A binder at this site has to cover phenylalanine rings that lie among polar and charged side chains, including an arginine, on a surface built largely from β-strands. It must therefore bury nonpolar area while providing for the polar groups that it shields from water. The target was a pyrimidine/purine nucleoside phosphorylase from Nitrosomonadales, and the binder was a 116-residue nanobody (VHH). All structures and effects on binding described here were computed, and none was measured experimentally.

Target sequence: MSDRIDNVSVGKKANVFFDGKCVSHSVFFPDGSRKTVGVVLPHSKLTFNVGTPELMEISGGTCQVRIAGESGFKTYAEGSSFSVAANGSFDIHTDADAVHYVCSFG

Starting nanobody sequence: QVQLQESGGGLVQAGGSLRLSCAASGNISNIGYMGWYRQAPGKEREFVAGIEGDITLYADSVKGRFTISRDNAKNTVYLQMNSLKPEDTAVYYCAAEDLLTHRRYWGQGTQVTVSS

The two are predicted to dock like this:
Amino acid sequence: MSDRIDNVSVGKKANVFFDGKCVSHSVFFPDGSRKTVGVVLPHSKLTFNVGTPELMEISGGTCQVRIAGESGFKTYAEGSSFSVAANGSFDIHTDADAVHYVCSFG
Amino acid sequence: QVQLQESGGGLVQAGGSLRLSCAASGNISNIGYMGWYRQAPGKEREFVAGIEGDITLYADSVKGRFTISRDNAKNTVYLQMNSLKPEDTAVYYCAAEDLLTHRRYWGQGTQVTVSS
């Protein structure tokens, strides 16, 4: 996994969700596509509902994730990823470390 | 839910200008990205321009000729189309996306016809 995304524009104003427990920036590629790069703060238990298919790539830290329809939580560490179908959801739990991610969607 | 209403389409001579509008209504508090797409007969829908916050994006084919802008107070996005060419003829669709869920909403489309 590369430590950076090249050749993008970055929205300076952060997207802030869940009372500040999840913060991301939108990044924009030359072809018009977009991703978000974000952080889930330590000691967070969040539920994400998705409208379009999503790929979550963990770029730092370790989290526990339960995707709706699956039996339980699985561990996702740096370098791992998971996908969520359109109109799906997932729970994400963080412990002492923040979890860093790249979200691709669409 | 989110509703998008487009307006401003029509017939225009090559080299002319047209301004499209797209007003968003409904549960729009988390709508961030808005954009314009177009579909010519027999072709796939293609990206034209997008805006999120202060960031604007353009397809190569429209750079320098089209300008996207947004009035946040009116929840309306605009597409100023200058130096129009016959190849710009298409149905133009407005799109909006939720910042958290990334659900995309589409307008009904407005026809733009550029005659030579």

Residues are numbered sequentially along each chain, not by an antibody scheme. In the starting model, the nanobody's CDR2 gathered Glu52, Ile55 and Leu57 around target Phe28, while framework Phe47 lay against target Gly32. Target Arg34 touched Tyr33 of CDR1, formed salt bridges with binder Glu52 and Glu97, and sat near the like charge of binder Arg104. CDR3 residues 99 to 103 covered target Phe17, Phe18, Phe105 and the stretch from Phe48 to Gly51. Each substitution was made in the best design so far and judged against it.

The first design, L100E in CDR3, scored below the starting nanobody. Leu100 had rested against target Phe17, Phe18 and Phe48, whereas the glutamate variant could not be placed reliably on the target. A carboxylate among these rings would probably lose hydration without gaining a compensating charge.

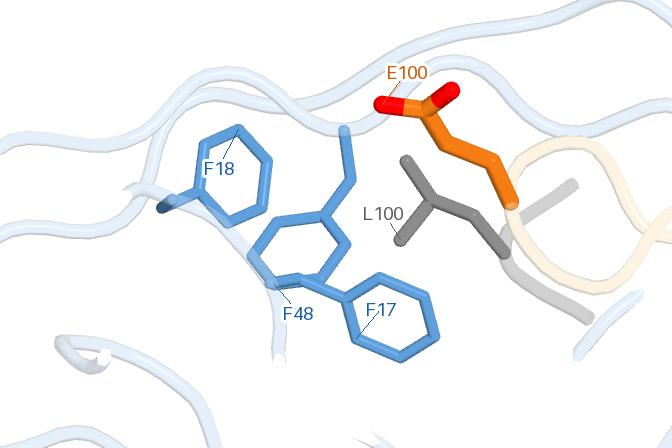
L100E laid onto the earlier design's pose, with the old side chain in gray, the new one in orange and target Phe17, Phe18 and Phe48 in blue. Throughout, dashed lines are the polar contacts of just the one model drawn; some don't hold up in repeat predictions, and the text doesn't count them.

Phenylalanine at the same position, L100F, was predicted to bind worse than the start. No dependable binding geometry emerged, although the side chain remained hydrophobic. Aromatic rings can pack well together, but a larger, rigid ring may not have fitted the space that leucine occupied beside the target's phenylalanines.

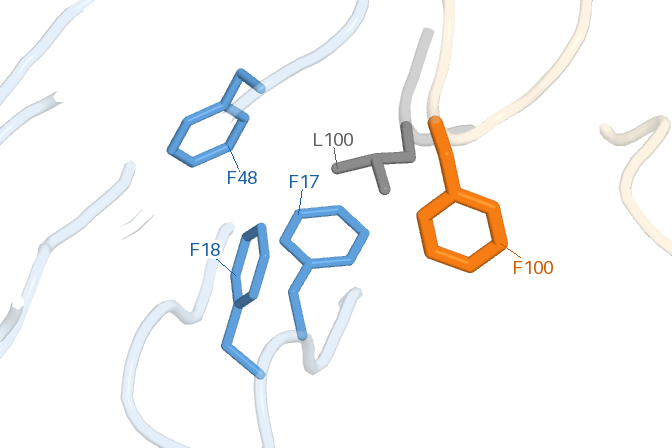
L100F beside target Phe17, Phe18 and Phe48.

The neighbouring CDR3 substitution T101I was predicted to be harmful. Thr101 had touched target Asn49 and Val50, and its backbone had hydrogen-bonded to that of target Gly51. With isoleucine, the nanobody's placement was uncertain. Isoleucine retains the backbone groups and the β-branch, so its extra bulk or missing hydroxyl may have been responsible.

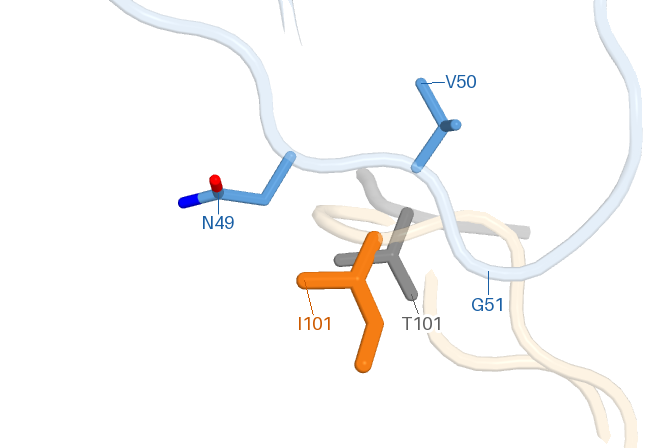
T101I superimposed on the earlier design's pose, with target Asn49, Val50 and Gly51.

In CDR2, E52D gave a design expected to be a weaker binder than the start. Glu52 had hydrogen-bonded to target Ser26, lain against Phe28 and paired with Arg34; the aspartate variant yielded no trustworthy complex. Retaining the charge was thus insufficient, perhaps because a side chain shorter by one methylene could not reach the same partners.

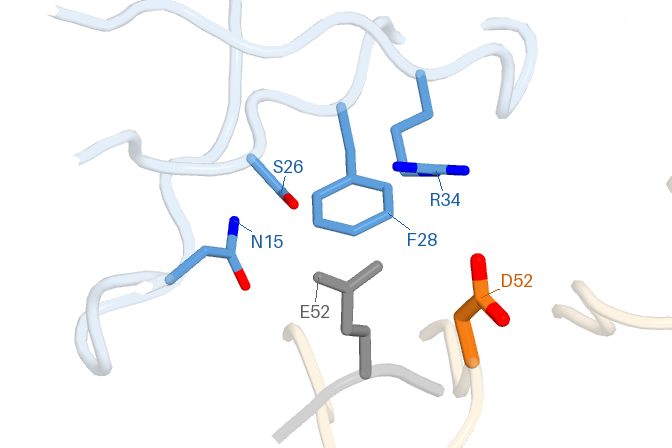
E52D with target Asn15, Ser26, Phe28 and Arg34.

The L99N design scored below the starting sequence. Leu99, in CDR3, had made a nonpolar contact with target Phe17, and the variant's contacts could not be assigned with confidence. Asparagine is not much smaller than leucine, but its polar amide is plausibly a poorer cover for an aromatic ring.

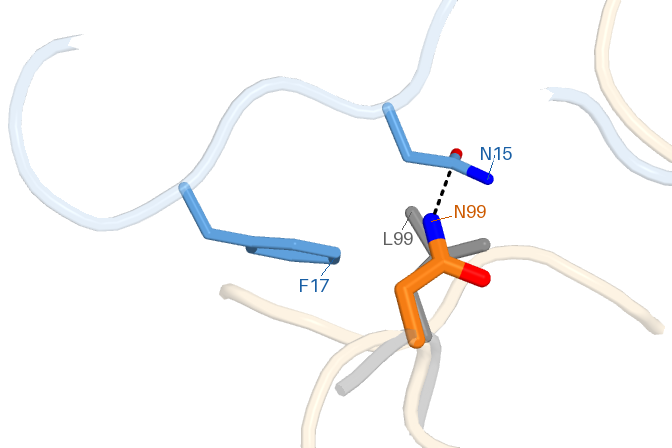
L99N near target Asn15 and Phe17.

With L100S, the nanobody was predicted to bind worse. The model no longer settled on a clear orientation. A small hydroxyl-bearing side chain would presumably leave exposed much of the surface of target Phe17, Phe18 and Phe48 that leucine had covered.

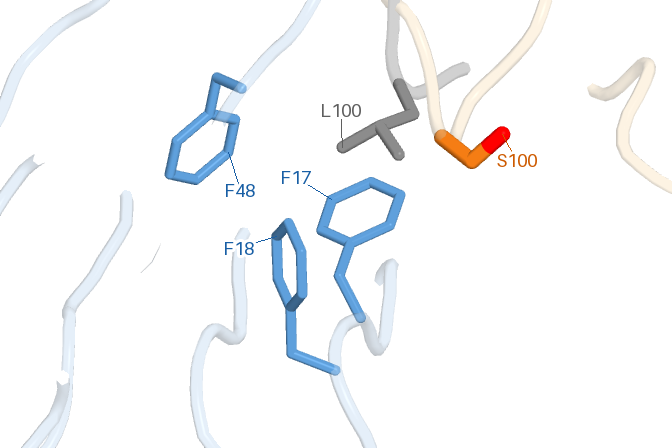
L100S and the target rings of Phe17, Phe18 and Phe48.

Y33G, in CDR1, was predicted to be harmful. Tyr33 had lain against target Arg34, and the glycine design had no well-defined bound position. Glycine removes the side chain entirely and frees the backbone, so either lost packing or a looser loop could account for the result.

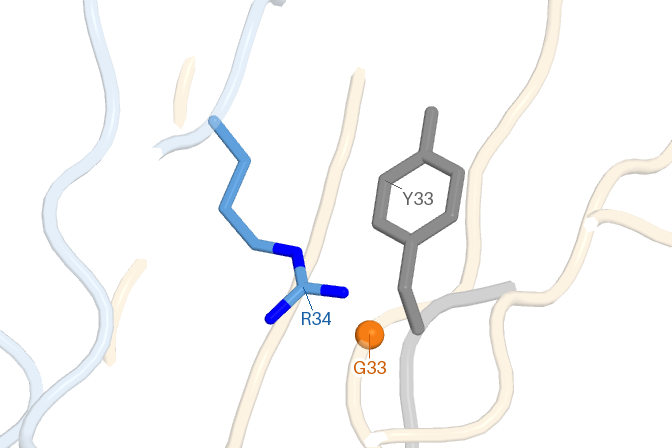
Y33G next to target Arg34.

The design carrying L100H scored below the start. Leucine's contacts with the target phenylalanines gave way to an unreliable model of the complex. Histidine is both flat and polar. Taken with glutamate, phenylalanine and serine, it suggested that this position suited an aliphatic side chain of about leucine's size.

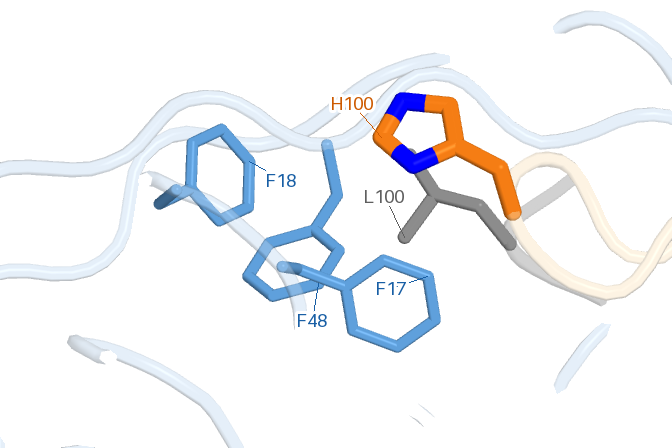
L100H shown with target Phe17, Phe18 and Phe48.

E52Q scored far above the starting nanobody and became the best design so far. Gln52 kept the hydrogen bond to target Ser26 and the contact with Phe28, but gave up the salt bridge to Arg34; binder Leu100 also lost contact with target Phe18. These losses do not themselves explain the gain. One possibility is that a neutral amide was cheaper to bury beside Phe28 than a carboxylate, particularly with binder Glu97 available to pair with the arginine. This would also fit aspartate, which kept the charge and sacrificed the reach.

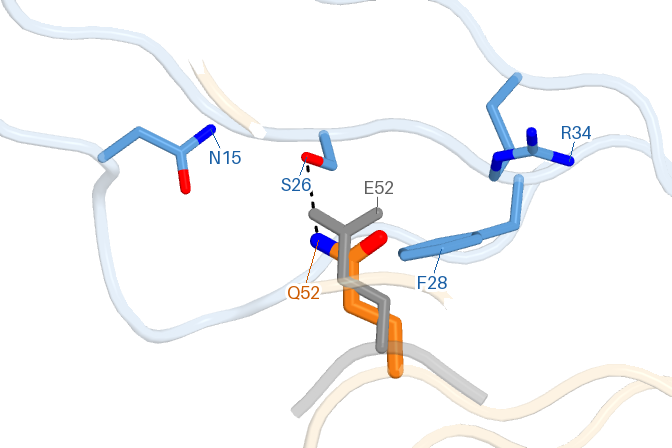
E52Q among target Asn15, Ser26, Phe28 and Arg34.

Added to the E52Q design, L57A was predicted to make binding far worse. Leu57 had formed part of the CDR2 surface against target Phe28, and the alanine variant could not be positioned with any certainty. A lone methyl group probably left too much of the ring uncovered.

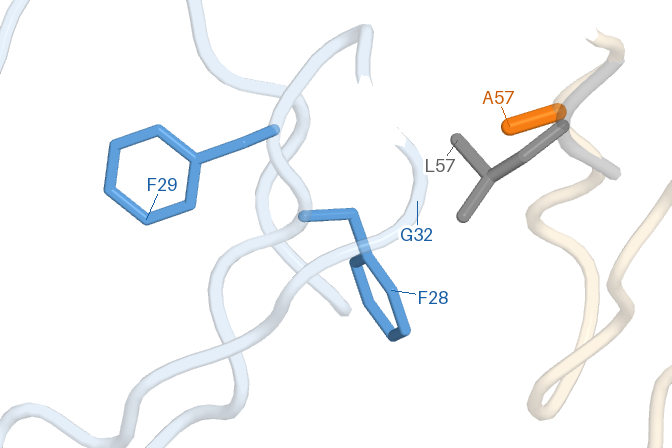
L57A laid onto the earlier design's pose, with target Phe28, Phe29 and Gly32.

Y33T produced a design expected to be a much weaker binder than E52Q alone. No credible arrangement replaced the one in which Tyr33 met target Arg34. Threonine has a hydroxyl and lacks glycine's flexibility, so the two results together pointed to the broad ring as the likely useful feature.

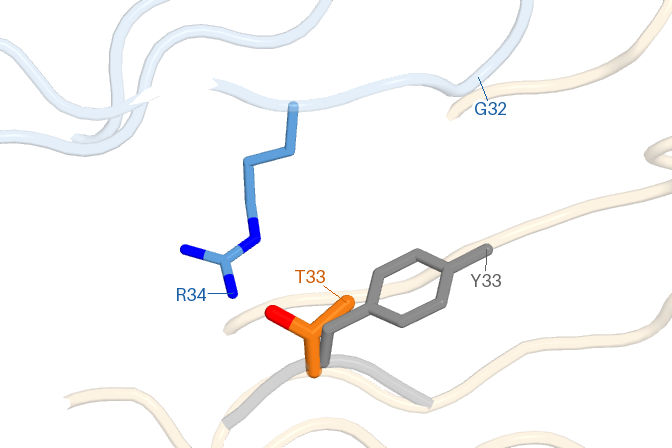
Y33T beside target Gly32 and Arg34.

The CDR3 substitution R103L scored far below the best design so far. In the E52Q model, Arg103 had touched target Gly51 and hydrogen-bonded to target Asn87. Leucine preserved the first contact but had no side-chain donor for the second. The missing hydrogen bond is a plausible cause, although the positive charge was removed along with it.

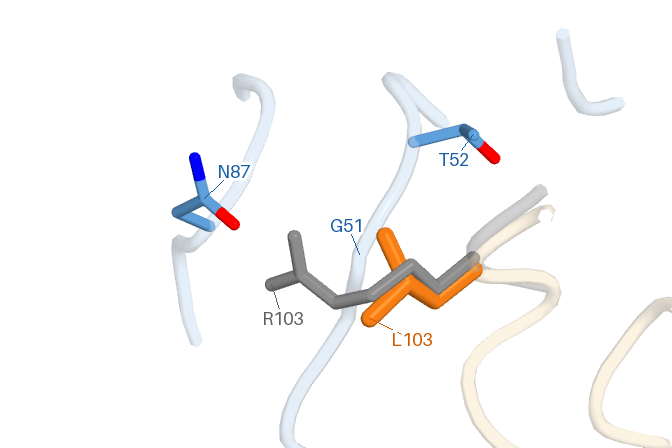
R103L with target Gly51, Thr52 and Asn87.

I55V, in CDR2, was predicted to be helpful and was carried forward with E52Q. Both isoleucine and valine lay against target Phe28, so the contacts offered no clear explanation. Valine remains hydrophobic and β-branched with one carbon fewer, and may simply have fitted more easily beside the ring.

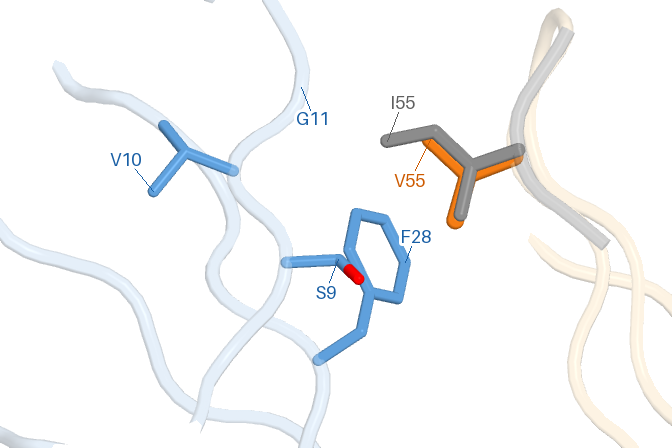
I55V near target Ser9, Val10, Gly11 and Phe28.

When T101I was tried in the design containing E52Q and I55V, it scored far below that parent. Thr101 had been touching target Asn49 and maintaining the backbone hydrogen bond to Gly51, and isoleucine again left the binding mode unresolved. The apparent preference for a smaller, polar residue here had survived the changes in CDR2.

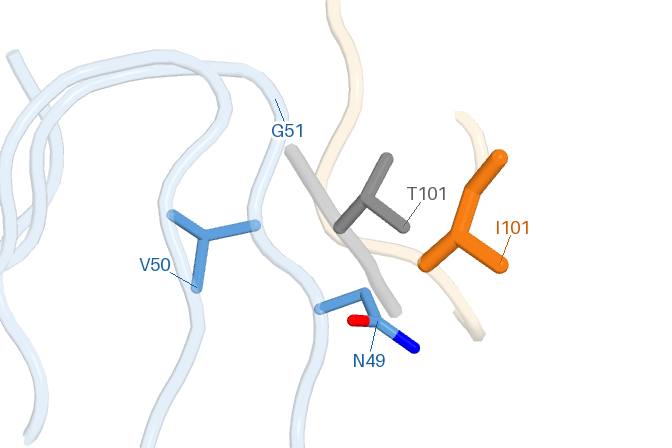
T101I alongside target Asn49, Val50 and Gly51.

The L57W design was expected to be a far weaker binder than the best design so far. Where leucine had sat against target Phe28, tryptophan gave no convincing complex. Its indole was probably too bulky, which, together with the alanine result, implied limits on size in both directions.

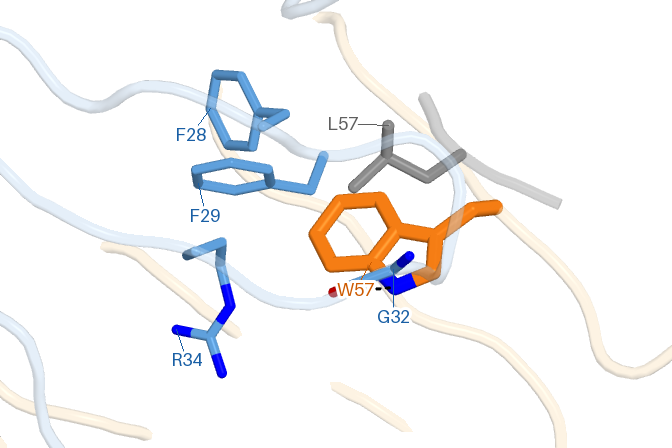
L57W with target Phe28, Phe29, Gly32 and Arg34.

Shortening binder position 55 further, with V55A, was predicted to be very harmful. Alanine still touched target Phe28. Elsewhere, binder Thr101 gained a contact with target Val50, while binder Arg103 lost its hydrogen bond to target Asn87. Too little bulk in CDR2 may have thinned the packing and shifted the nanobody enough to affect CDR3, leaving valine the best fit of the three residues tried.

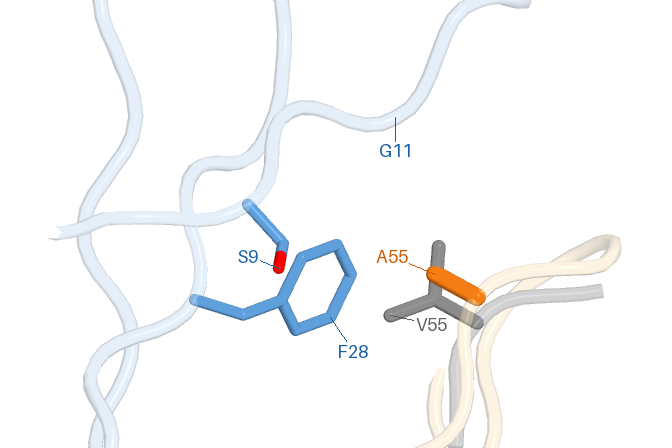
V55A near target Ser9, Gly11 and Phe28.

L99A scored far below the design with E52Q and I55V. Leu99 had covered target Phe17, and after truncation the nanobody's position became doubtful. Because neither polar asparagine nor small, nonpolar alanine could stand in for leucine, this contact seemed to need both size and hydrophobicity.

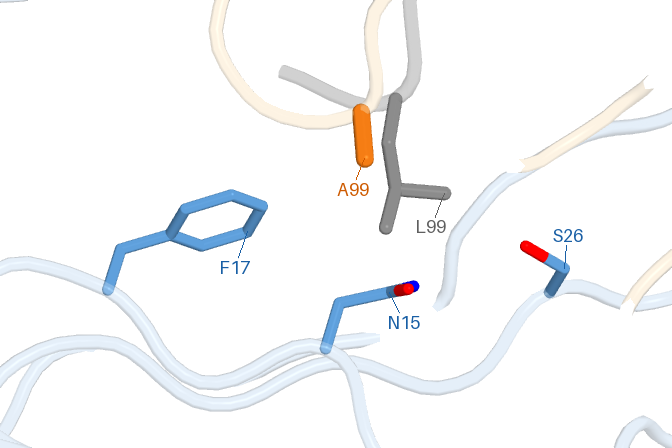
L99A with target Asn15, Phe17 and Ser26.

The L57I design was predicted to bind better than the best design so far, and the substitution was retained. Isoleucine, like leucine, rested on target Phe28. In CDR3, Glu97 gained a contact with target Phe105, and His102 went from simply touching target Glu54 to hydrogen-bonding with it. Unlike alanine or tryptophan, isoleucine conserved leucine's volume, and its different branching may have allowed a favorable adjustment across the interface.

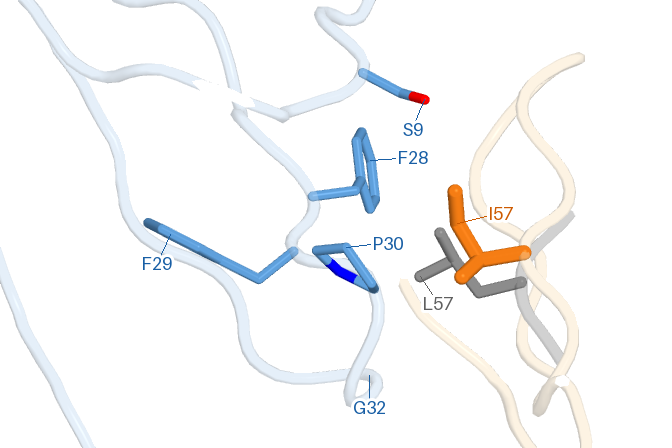
L57I among target Ser9, Phe28, Phe29, Pro30 and Gly32.

The best design overall combined E52Q, I55V and L57I, all in CDR2. It scored far above the starting nanobody, and its interface was predicted with confidence.

Final nanobody sequence: QVQLQESGGGLVQAGGSLRLSCAASGNISNIGYMGWYRQAPGKEREFVAGIQGDVTIYADSVKGRFTISRDNAKNTVYLQMNSLKPEDTAVYYCAAEDLLTHRRYWGQGTQVTVSS

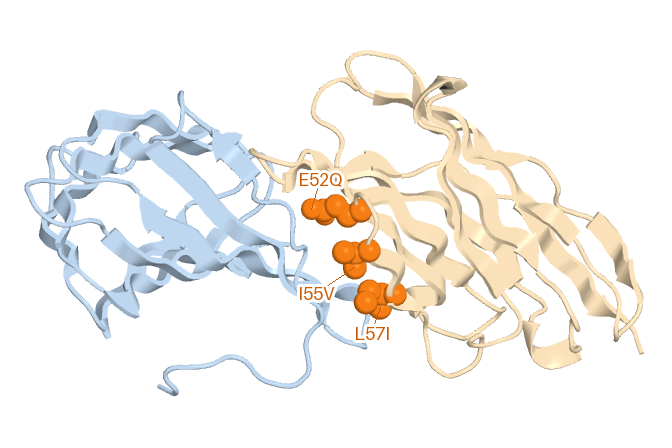
The whole final complex, with the target in pale blue, the nanobody in pale orange and the side chains that differ from the start as orange spheres.

The predictions favored closely sized aliphatic side chains against this target's phenylalanines. Around target Phe28, that meant binder Val55 and Ile57, accompanied by a neutral Gln52 long enough to hydrogen-bond to target Ser26. In CDR3, Leu99 covered target Asn15 and Phe17, and Leu100 covered target Phe17 and Phe48. The models also favored keeping binder Tyr33 against target Arg34, Thr101 with its backbone bond to target Gly51, and Arg103 as a hydrogen-bond partner for target Asn87. Binder Phe47 against target Asp31 and Gly32, Glu97 paired with target Arg34, and His102 against target Glu54 and Phe105 contributed further contacts, but these positions were never varied.

In the binder, the predictions argued against an acidic residue at 52, even one offering a salt bridge, and against alanine at 55, 57 or 99. They also disfavored aromatic rings at 57 or 100, polar groups at 99 or 100, removal of the ring at 33, and aliphatic replacements at 101 or 103.